# A minibinder for a WGR domain, one change at a time

The target is a WGR domain-containing protein from a bacterium of the genus Acidisphaera.

Target sequence: MTSLSIKLEARSPAHRCHRAYEIAVSADLFGAWLVEMSYGRIGALVRTKARSFSTADAAAAEVKACMRKRASAPRRIGVAYRLKSAAQHGDWHWPDLDERLCAWFPRSGNAPSCHDFT

Starting binder: DREKRSIDRQLARLYKMRDKINAFKARVDAKGPGAGYKKGMAKFRRMMKRFRRKFAKWLRRVRAYDAQ

The predicted pose of the binder on its target:
Amino acid sequence: MTSLSIKLEARSPAHRCHRAYEIAVSADLFGAWLVEMSYGRIGALVRTKARSFSTADAAAAEVKACMRKRASAPRRIGVAYRLKSAAQHGDWHWPDLDERLCAWFPRSGNAPSCHDFT
Amino acid sequence: DREKRSIDRQLARLYKMRDKINAFKARVDAKGPGAGYKKGMAKFRRMMKRFRRKFAKWLRRVRAYDAQ
């Protein structure tokens, strides 16, 4: 049922930051796309928000906006989010997802390459 | 598996809720623009909000089950 899943973490003992962010996209039973955001302390994602979109492109645009916001975290809060996992399947198709995620959330520092993503 | 069957029953209830929402929306649309349309659409939106909350809960339950 889940067509896209992205999990991020922001950890900094110096900034007292222990945040997690998860976003998922699923087709619902009405032919719309449900985008669910879950966030809070790592291990305790108590806040959940959901929005529904009539098209996959609109849902993808919402996901991109959420990811750009998380990618701006170093400037806003002094702590970077790091990519913990990502997967897509089913009818959902985002051809450059891995490349975009590597650019937003480098795994091993600031390298722009996606080769370490797998 | 008892947990899997419970998850499947929850999905069945969501399908029934979908059918009720679709039938309600069809009745609102069949009456067309008029005195009751705004009220009918407000109720439709409330039904959809409740459905989305329950569907999201079911999705989280499926994800937790699959991760075991």

Every structure and every verdict on binding below is computed, judged by how well a structure prediction model rates the interface; nothing was measured in a lab.

## 1. Leu14→Ile + Asn22→Ser + Phe51→Leu

The starting design is the first incumbent. Leu14 and Asn22 sit on the binder's helix 1, Phe51 on helix 2. Leu14 only grazes the target's Leu29, Asn22 packs against the target's Phe30, and Phe51 covers both of those target residues.

Regarding the target, the triple variant is predicted to be a far worse binder than the incumbent, which stays. The model finds no placement it trusts, so there are no new contacts to read. One plausible factor is Phe51→Leu, which takes an aromatic ring away from Leu29 and Phe30, but the three changes came together.

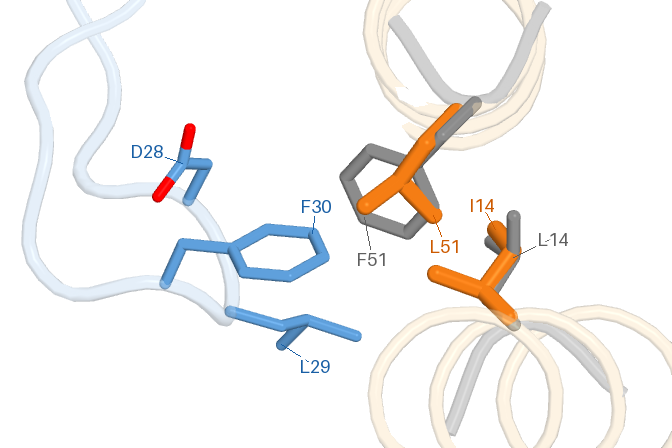
Leu14→Ile and Phe51→Leu near target residues Asp28, Leu29 and Phe30, with the old side chain in gray, the new one in orange, the target in blue, and the variant laid onto the earlier design's pose. These views use one predicted model apiece and draw its polar contacts as dashes; the description keeps to bonds found in a majority of the models.

## 2. Ala56→Val + Leu59→Tyr + Arg63→Thr

All three positions are on helix 2. In the incumbent, Ala56 lightly touches the target's Leu34 and Glu36, Leu59 packs on the target's Ser26, and Arg63 forms a salt bridge with Glu36.

The outcome of this trio is a large predicted loss of binding to the target, and the incumbent stays. Yet contacts are gained: Val56 packs on Glu36, while Tyr59 packs on Thr2, Ala24 and Ser26 and hydrogen-bonds to Thr2. Thr63, however, merely brushes Thr2. Losing Arg63's positive charge opposite Glu36 may outweigh the additions.

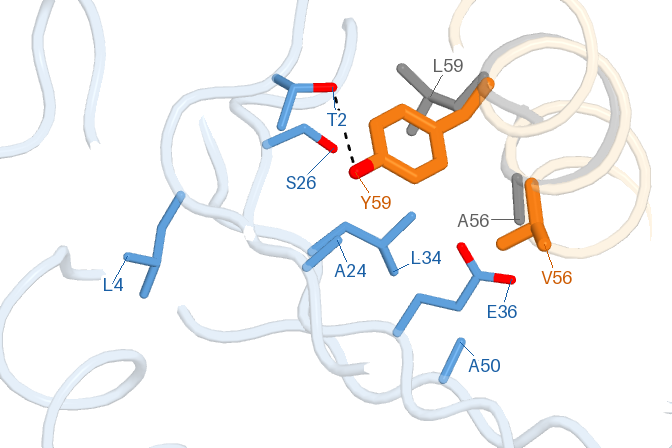
Ala56→Val and Leu59→Tyr beside target residues Thr2, Ala24, Ser26, Leu34 and Glu36.

## 3. Arg18→Phe + Ala56→Leu + Arg63→Gly

Arg18, on helix 1, lies across the target's Leu29 and Phe30. On helix 2, Ala56 has its light touch on Leu34 and Glu36, and Arg63 its salt bridge with Glu36.

Binding of the target by this binder is predicted to deteriorate sharply, so the incumbent is unchanged. The modelled complex is too uncertain to show what the new residues do. Two positive charges disappear at once, one of them paired with Glu36, and that is a reasonable suspect. Leu56 can't be judged in this company.

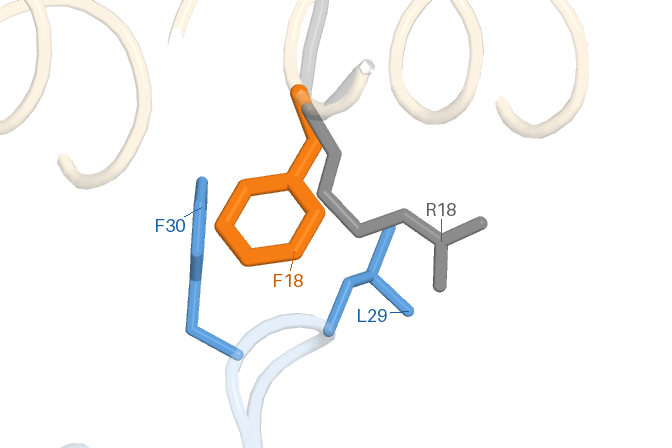
Arg18→Phe facing target residues Leu29 and Phe30, with the variant laid onto the earlier design's pose.

## 4. Asn22→Tyr + Phe55→Met + Arg63→Ser

Asn22 on helix 1 packs on the target's Phe30. Phe55 on helix 2 packs against the target's Asp28, Leu29 and Leu34, and Arg63 holds Glu36.

This variant is annotated as strongly affinity-lowering, by prediction, and the incumbent stays. No reliable arrangement emerges for the new side chains. Methionine is greasy but has no ring, and serine has no charge to offer Glu36; either loss could contribute, and the trial can't separate them.

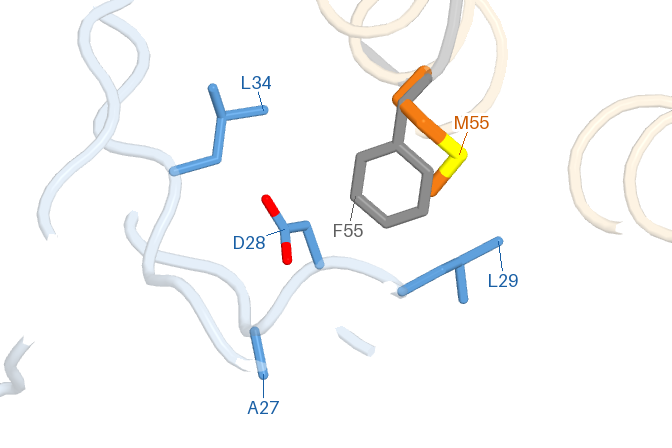
Phe55→Met among target residues Ala27, Asp28, Leu29 and Leu34, with the variant laid onto the earlier design's pose.

## 5. Leu11→Lys + Phe51→Leu + Arg60→Ala

Leu11, on helix 1, skims the target's Leu29. Phe51 packs on Leu29 and Phe30, and Arg60, also on helix 2, both packs on the target's Glu36 and forms a salt bridge with it.

Regarding the target, this variant is predicted to be a much worse binder than the incumbent, which remains in place. Its contacts can't be read with any confidence. Alanine is small and uncharged, so the loss of Arg60's pairing with Glu36 is a likely contributor, alongside whatever the other two changes do.

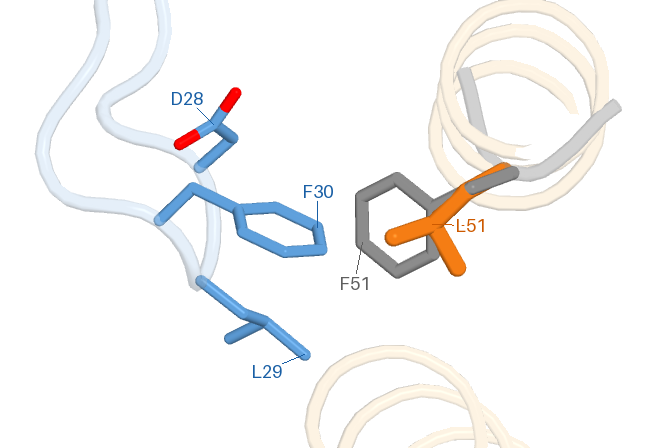
Phe51→Leu near target residues Asp28, Leu29 and Phe30, with the variant laid onto the earlier design's pose.

## 6. Phe55→Tyr + Trp58→Tyr + Leu59→Thr

These are three helix 2 positions. Phe55 packs on the target's Asp28, Leu29 and Leu34, Trp58 on the target's Met1, and Leu59 on Ser26.

The outcome is a large predicted loss of binding to the target; the incumbent holds. The model doesn't commit to a pose. Threonine is smaller and more polar than leucine, which may weaken the packing at 59, but the contacts don't say which change matters most.

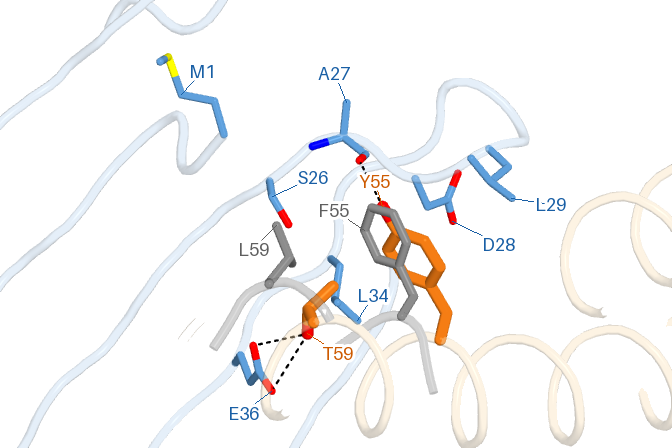
Phe55→Tyr and Leu59→Thr with target residues Met1, Ser26, Asp28, Leu29 and Leu34.

## 7. Ile21→Val + Phe55→Thr + Ala56→Glu

Ile21 on helix 1 packs on the target's Phe30. On helix 2, Phe55 sits against Asp28, Leu29 and Leu34, and Ala56 lightly meets Leu34 and Glu36.

Binding of the target after these changes is predicted to deteriorate badly, and the incumbent stays. Once more the new contacts are unresolved. Glu56 would put a negative charge close to the target's own Glu36, where repulsion is expected, while Thr55 gives up most of phenylalanine's bulk.

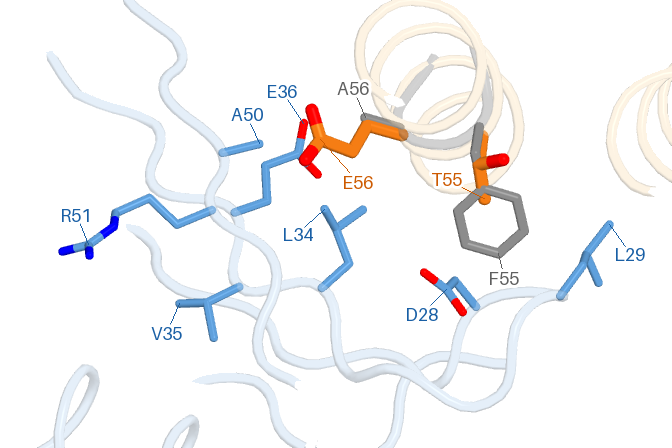
Phe55→Thr and Ala56→Glu near target residues Asp28, Leu29, Leu34 and Glu36, with the variant laid onto the earlier design's pose.

## 8. Leu14→Val + Tyr15→Arg + Arg52→Pro

On helix 1, Leu14 grazes the target's Leu29 and Tyr15 packs on it. On helix 2, Arg52 packs on the target's Leu34 and Ser52.

The variant is annotated as strongly affinity-lowering in the predictions, leaving the incumbent as it was. No dependable interface is modelled. Proline is a poor fit inside a helix, so Arg52→Pro may disturb the very segment that carries much of the interface.

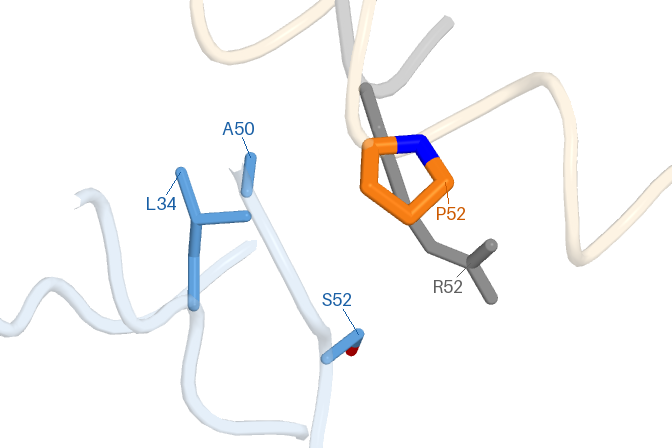
Arg52→Pro beside target residues Leu34, Ala50 and Ser52.

## 9. Ile21→Ala + Asn22→Asp + Phe55→Leu

Ile21 and Asn22 both pack on the target's Phe30 from helix 1, and Phe55 packs on Asp28, Leu29 and Leu34 from helix 2.

Regarding the target, this variant is predicted to be a far worse binder than the incumbent, which stays. There is no trustworthy pose to inspect. Ala21 and Leu55 are both smaller than the residues they replace, so thinner hydrophobic packing is a fair inference.

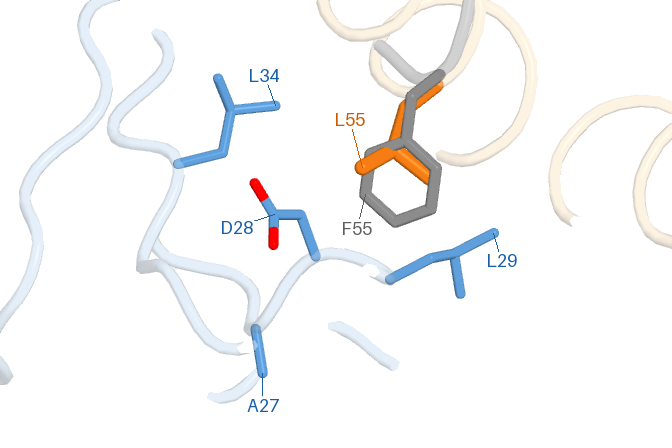
Phe55→Leu among target residues Ala27, Asp28, Leu29 and Leu34, with the variant laid onto the earlier design's pose.

## 10. Arg18→Lys + Phe51→Tyr + Ala56→Leu

Arg18 and Phe51 each pack on the target's Leu29 and Phe30, from helix 1 and helix 2 respectively. Ala56 barely reaches Leu34 and Glu36.

The outcome is a predicted gain in binding to the target, and all three changes carry forward into a new incumbent. Lys18 keeps its packing and adds a hydrogen bond to the backbone of Leu29. Tyr51 keeps its packing, extends it to Asp28, and hydrogen-bonds to Asp28 and to Leu29's backbone. Leu56 now packs on Leu34 and Glu36. Meanwhile Asn22, Trp58 and Leu59 loosen their holds on Phe30, Met1 and Ser26. Tyrosine's ring plus a polar hydroxyl suits this mixed patch, though the credit is shared.

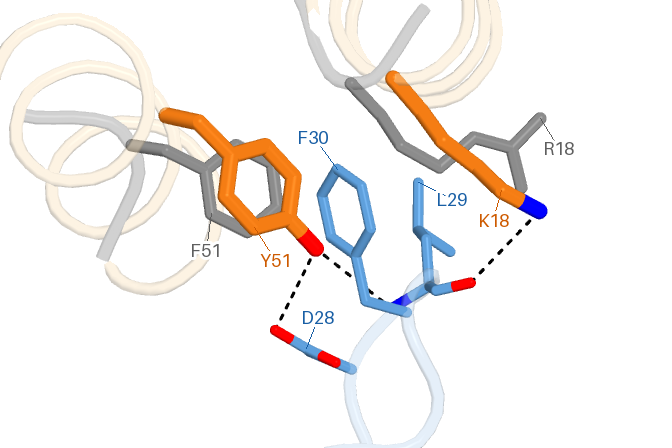
Arg18→Lys and Phe51→Tyr with target residues Asp28, Leu29 and Phe30.

## 11. Met48→Val + Tyr51→Phe + Leu59→Met

Met48, on helix 2, packs on the target's Phe30. Tyr51 has the packing and hydrogen bonds just described, and Leu59 now only brushes Met1, Thr2 and Ser26.

Binding of the target is predicted to deteriorate strongly, and the incumbent stays. Met59 packs on Met1, Thr2 and Ser26, and Arg52 gains a salt bridge with Asp28. Against that, Val48 has no steady contact, Phe51 loses Asp28 and both hydrogen bonds, and Lys18 loses its own. Phenylalanine has no hydroxyl to make those bonds, which probably accounts for part of the drop.

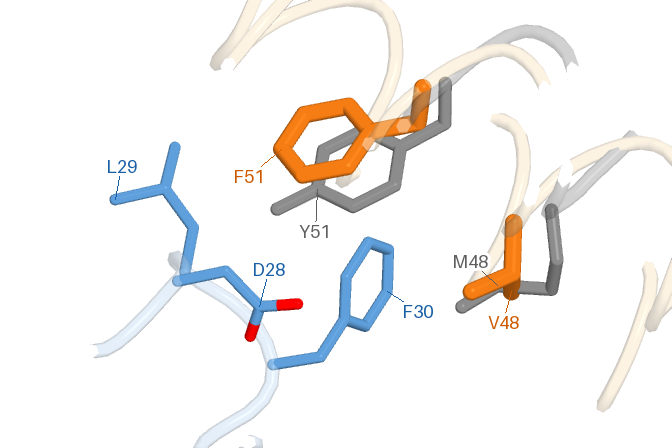
Met48→Val and Tyr51→Phe near target residues Asp28, Leu29 and Phe30.

## 12. Leu14→Ser + Asn22→Arg + Trp58→Tyr

None of these residues grips the target firmly in the incumbent: Leu14 grazes Leu29, Asn22 grazes Phe30, and Trp58 has no lasting contact.

The variant is annotated as affinity-enhancing, again as a prediction, and all three changes carry forward into the new incumbent. Their own contacts hardly alter: Ser14 and Arg22 still only graze, and Tyr58 still has no steady partner. Elsewhere, Leu59 packs on Ser26 again and Arg60 packs on Glu36. The contacts don't explain why these changes would help, and no single one can be credited.

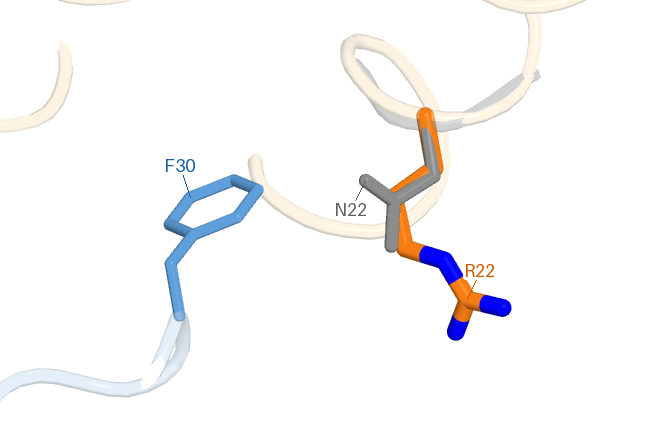
Asn22→Arg facing target residue Phe30.

## 13. Ile21→Val + Tyr51→Leu + Arg60→Ile

Ile21 packs on the target's Phe30, Tyr51 packs on and hydrogen-bonds around Asp28 and Leu29, and Arg60 pairs with Glu36.

Regarding the target, this variant is predicted to be a far worse binder than the incumbent, which stays. The interface can't be modelled with confidence. Leucine can't form tyrosine's side-chain hydrogen bonds, and isoleucine can't form arginine's salt bridge, so lost polar contacts are a likely part of the story.

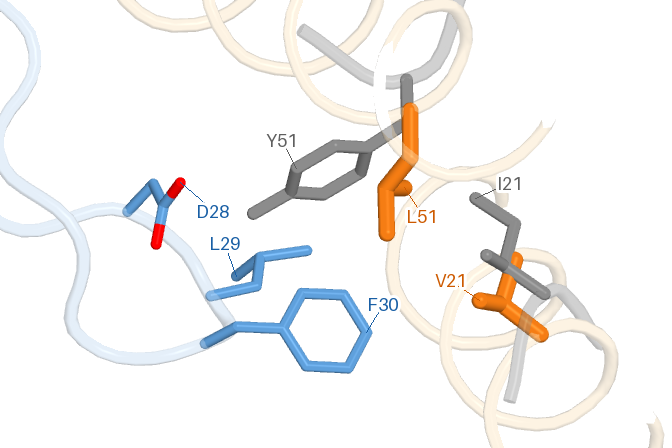
Ile21→Val and Tyr51→Leu near target residues Asp28, Leu29 and Phe30.

## 14. Arg22→Met + Arg52→Tyr + Arg63→Asn

Arg22 grazes the target's Phe30, and Arg52 packs on Leu34 and Ser52. Arg63 hydrogen-bonds to Thr2 and Ser26 and forms a salt bridge with Glu36.

The outcome is a plain predicted loss of binding to the target, and the incumbent stays. Met22 now packs on Phe30, and Tyr52 packs on Asp28, Leu34 and Ser52, with hydrogen bonds to Asp28 and Ser52. But Tyr51 loses its contact with Asp28, and Asn63 keeps only the bond to Thr2. Removing three positive charges, one of them paired with Glu36, may cost more than the new packing returns.

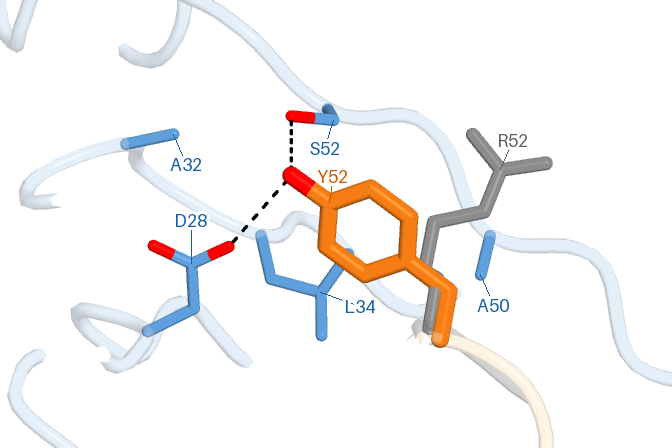
Arg52→Tyr with target residues Asp28, Leu34 and Ser52.

## 15. Met48→Ser + Tyr51→Asp + Leu59→Met

Met48 packs on the target's Phe30, Tyr51 anchors at Asp28, Leu29 and Phe30, and Leu59 packs on Ser26.

Binding of the target is predicted to deteriorate greatly, with the incumbent unchanged. No settled pose appears. Asp51 would bring a negative charge towards the target's Asp28 and lose the aromatic ring, an unfavorable exchange on both counts.

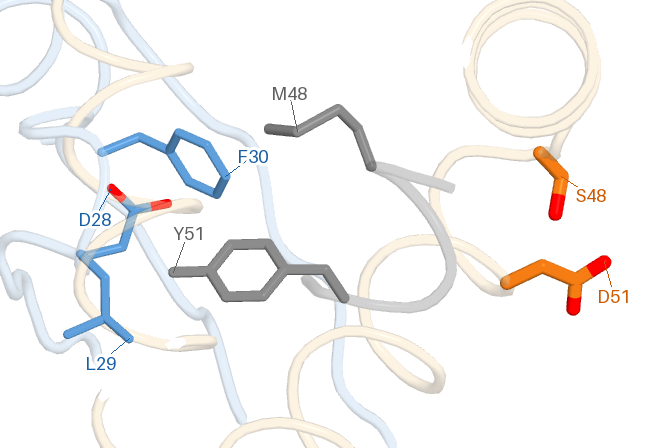
Met48→Ser and Tyr51→Asp near target residues Asp28, Leu29 and Phe30, with the variant laid onto the earlier design's pose.

## 16. Tyr51→His + Arg52→Leu + Phe55→Tyr

Tyr51 has its packing and hydrogen bonds, Arg52 packs on Leu34 and Ser52, and Phe55 packs on Asp28, Leu29 and Leu34.

The variant is annotated as affinity-lowering, a plain predicted drop, and the incumbent stays. Tyr55 keeps its packing and adds a hydrogen bond to Ala27's backbone, and Arg63 newly packs on Ala24. His51, however, touches only Leu29 and Phe30, with no hydrogen bonds, and Leu52 drops Ser52. The lost polar contacts at 51 are a probable cause.

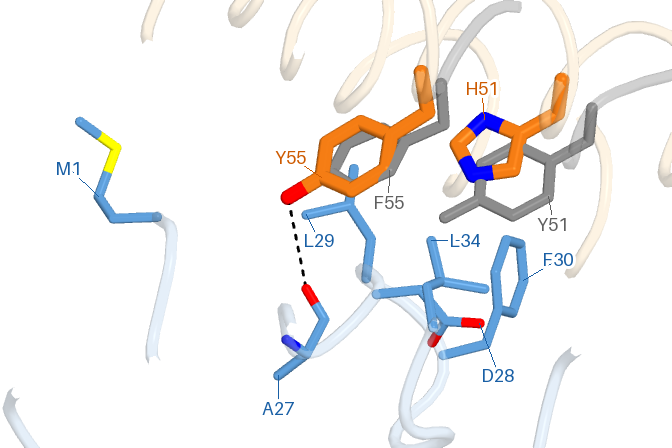
Tyr51→His and Phe55→Tyr among target residues Ala27, Asp28, Leu29, Phe30 and Leu34.

## The best design and what this target wants

The overall best is the design from trial 12, predicted to bind far better than the start. It carries Leu14→Ser, Arg18→Lys, Asn22→Arg, Phe51→Tyr, Ala56→Leu and Trp58→Tyr.

Final binder: DREKRSIDRQLARSYKMKDKIRAFKARVDAKGPGAGYKKGMAKFRRMMKRYRRKFLKYLRRVRAYDAQ

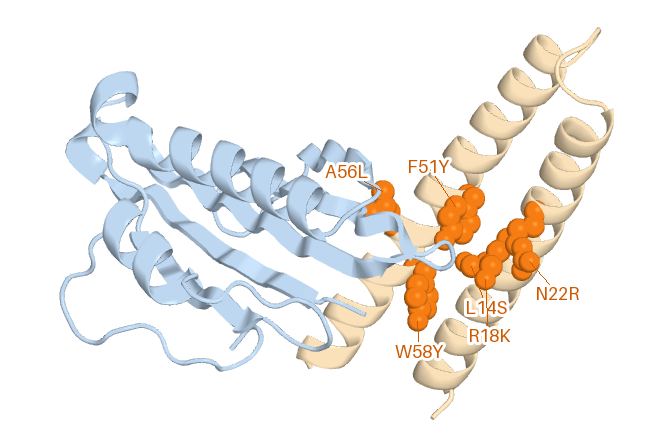
The final complex, with the target in pale blue, the binder in pale orange, and the side chains that differ from the start as orange spheres.

The predictions favor a greasy, aromatic center with positive charge at its edge. Around the target's Leu29 and Phe30, they favor tyrosine at 51, lysine at 18, and the original Tyr15, Ile21 and Met48. Phenylalanine at 55 looks best kept: every replacement tried there came with a loss, even tyrosine, which kept the packing. Leucine at 56 fits beside Leu34 and Glu36 in the best design, though it also appeared in a losing trio. Leu59 is likewise best left alone.

Near Glu36, arginine at 60 and 63 is favored, since every trial that removed either one lost ground. Arg52 is also worth keeping. What to avoid is negative charge near Asp28 or Glu36, proline within helix 2, and smaller side chains at the packed positions. Positions 14, 22 and 58 each accept at least one change, but why their final residues help remains unclear. Because changes always came in threes, each of these lessons is a lean rather than a proof.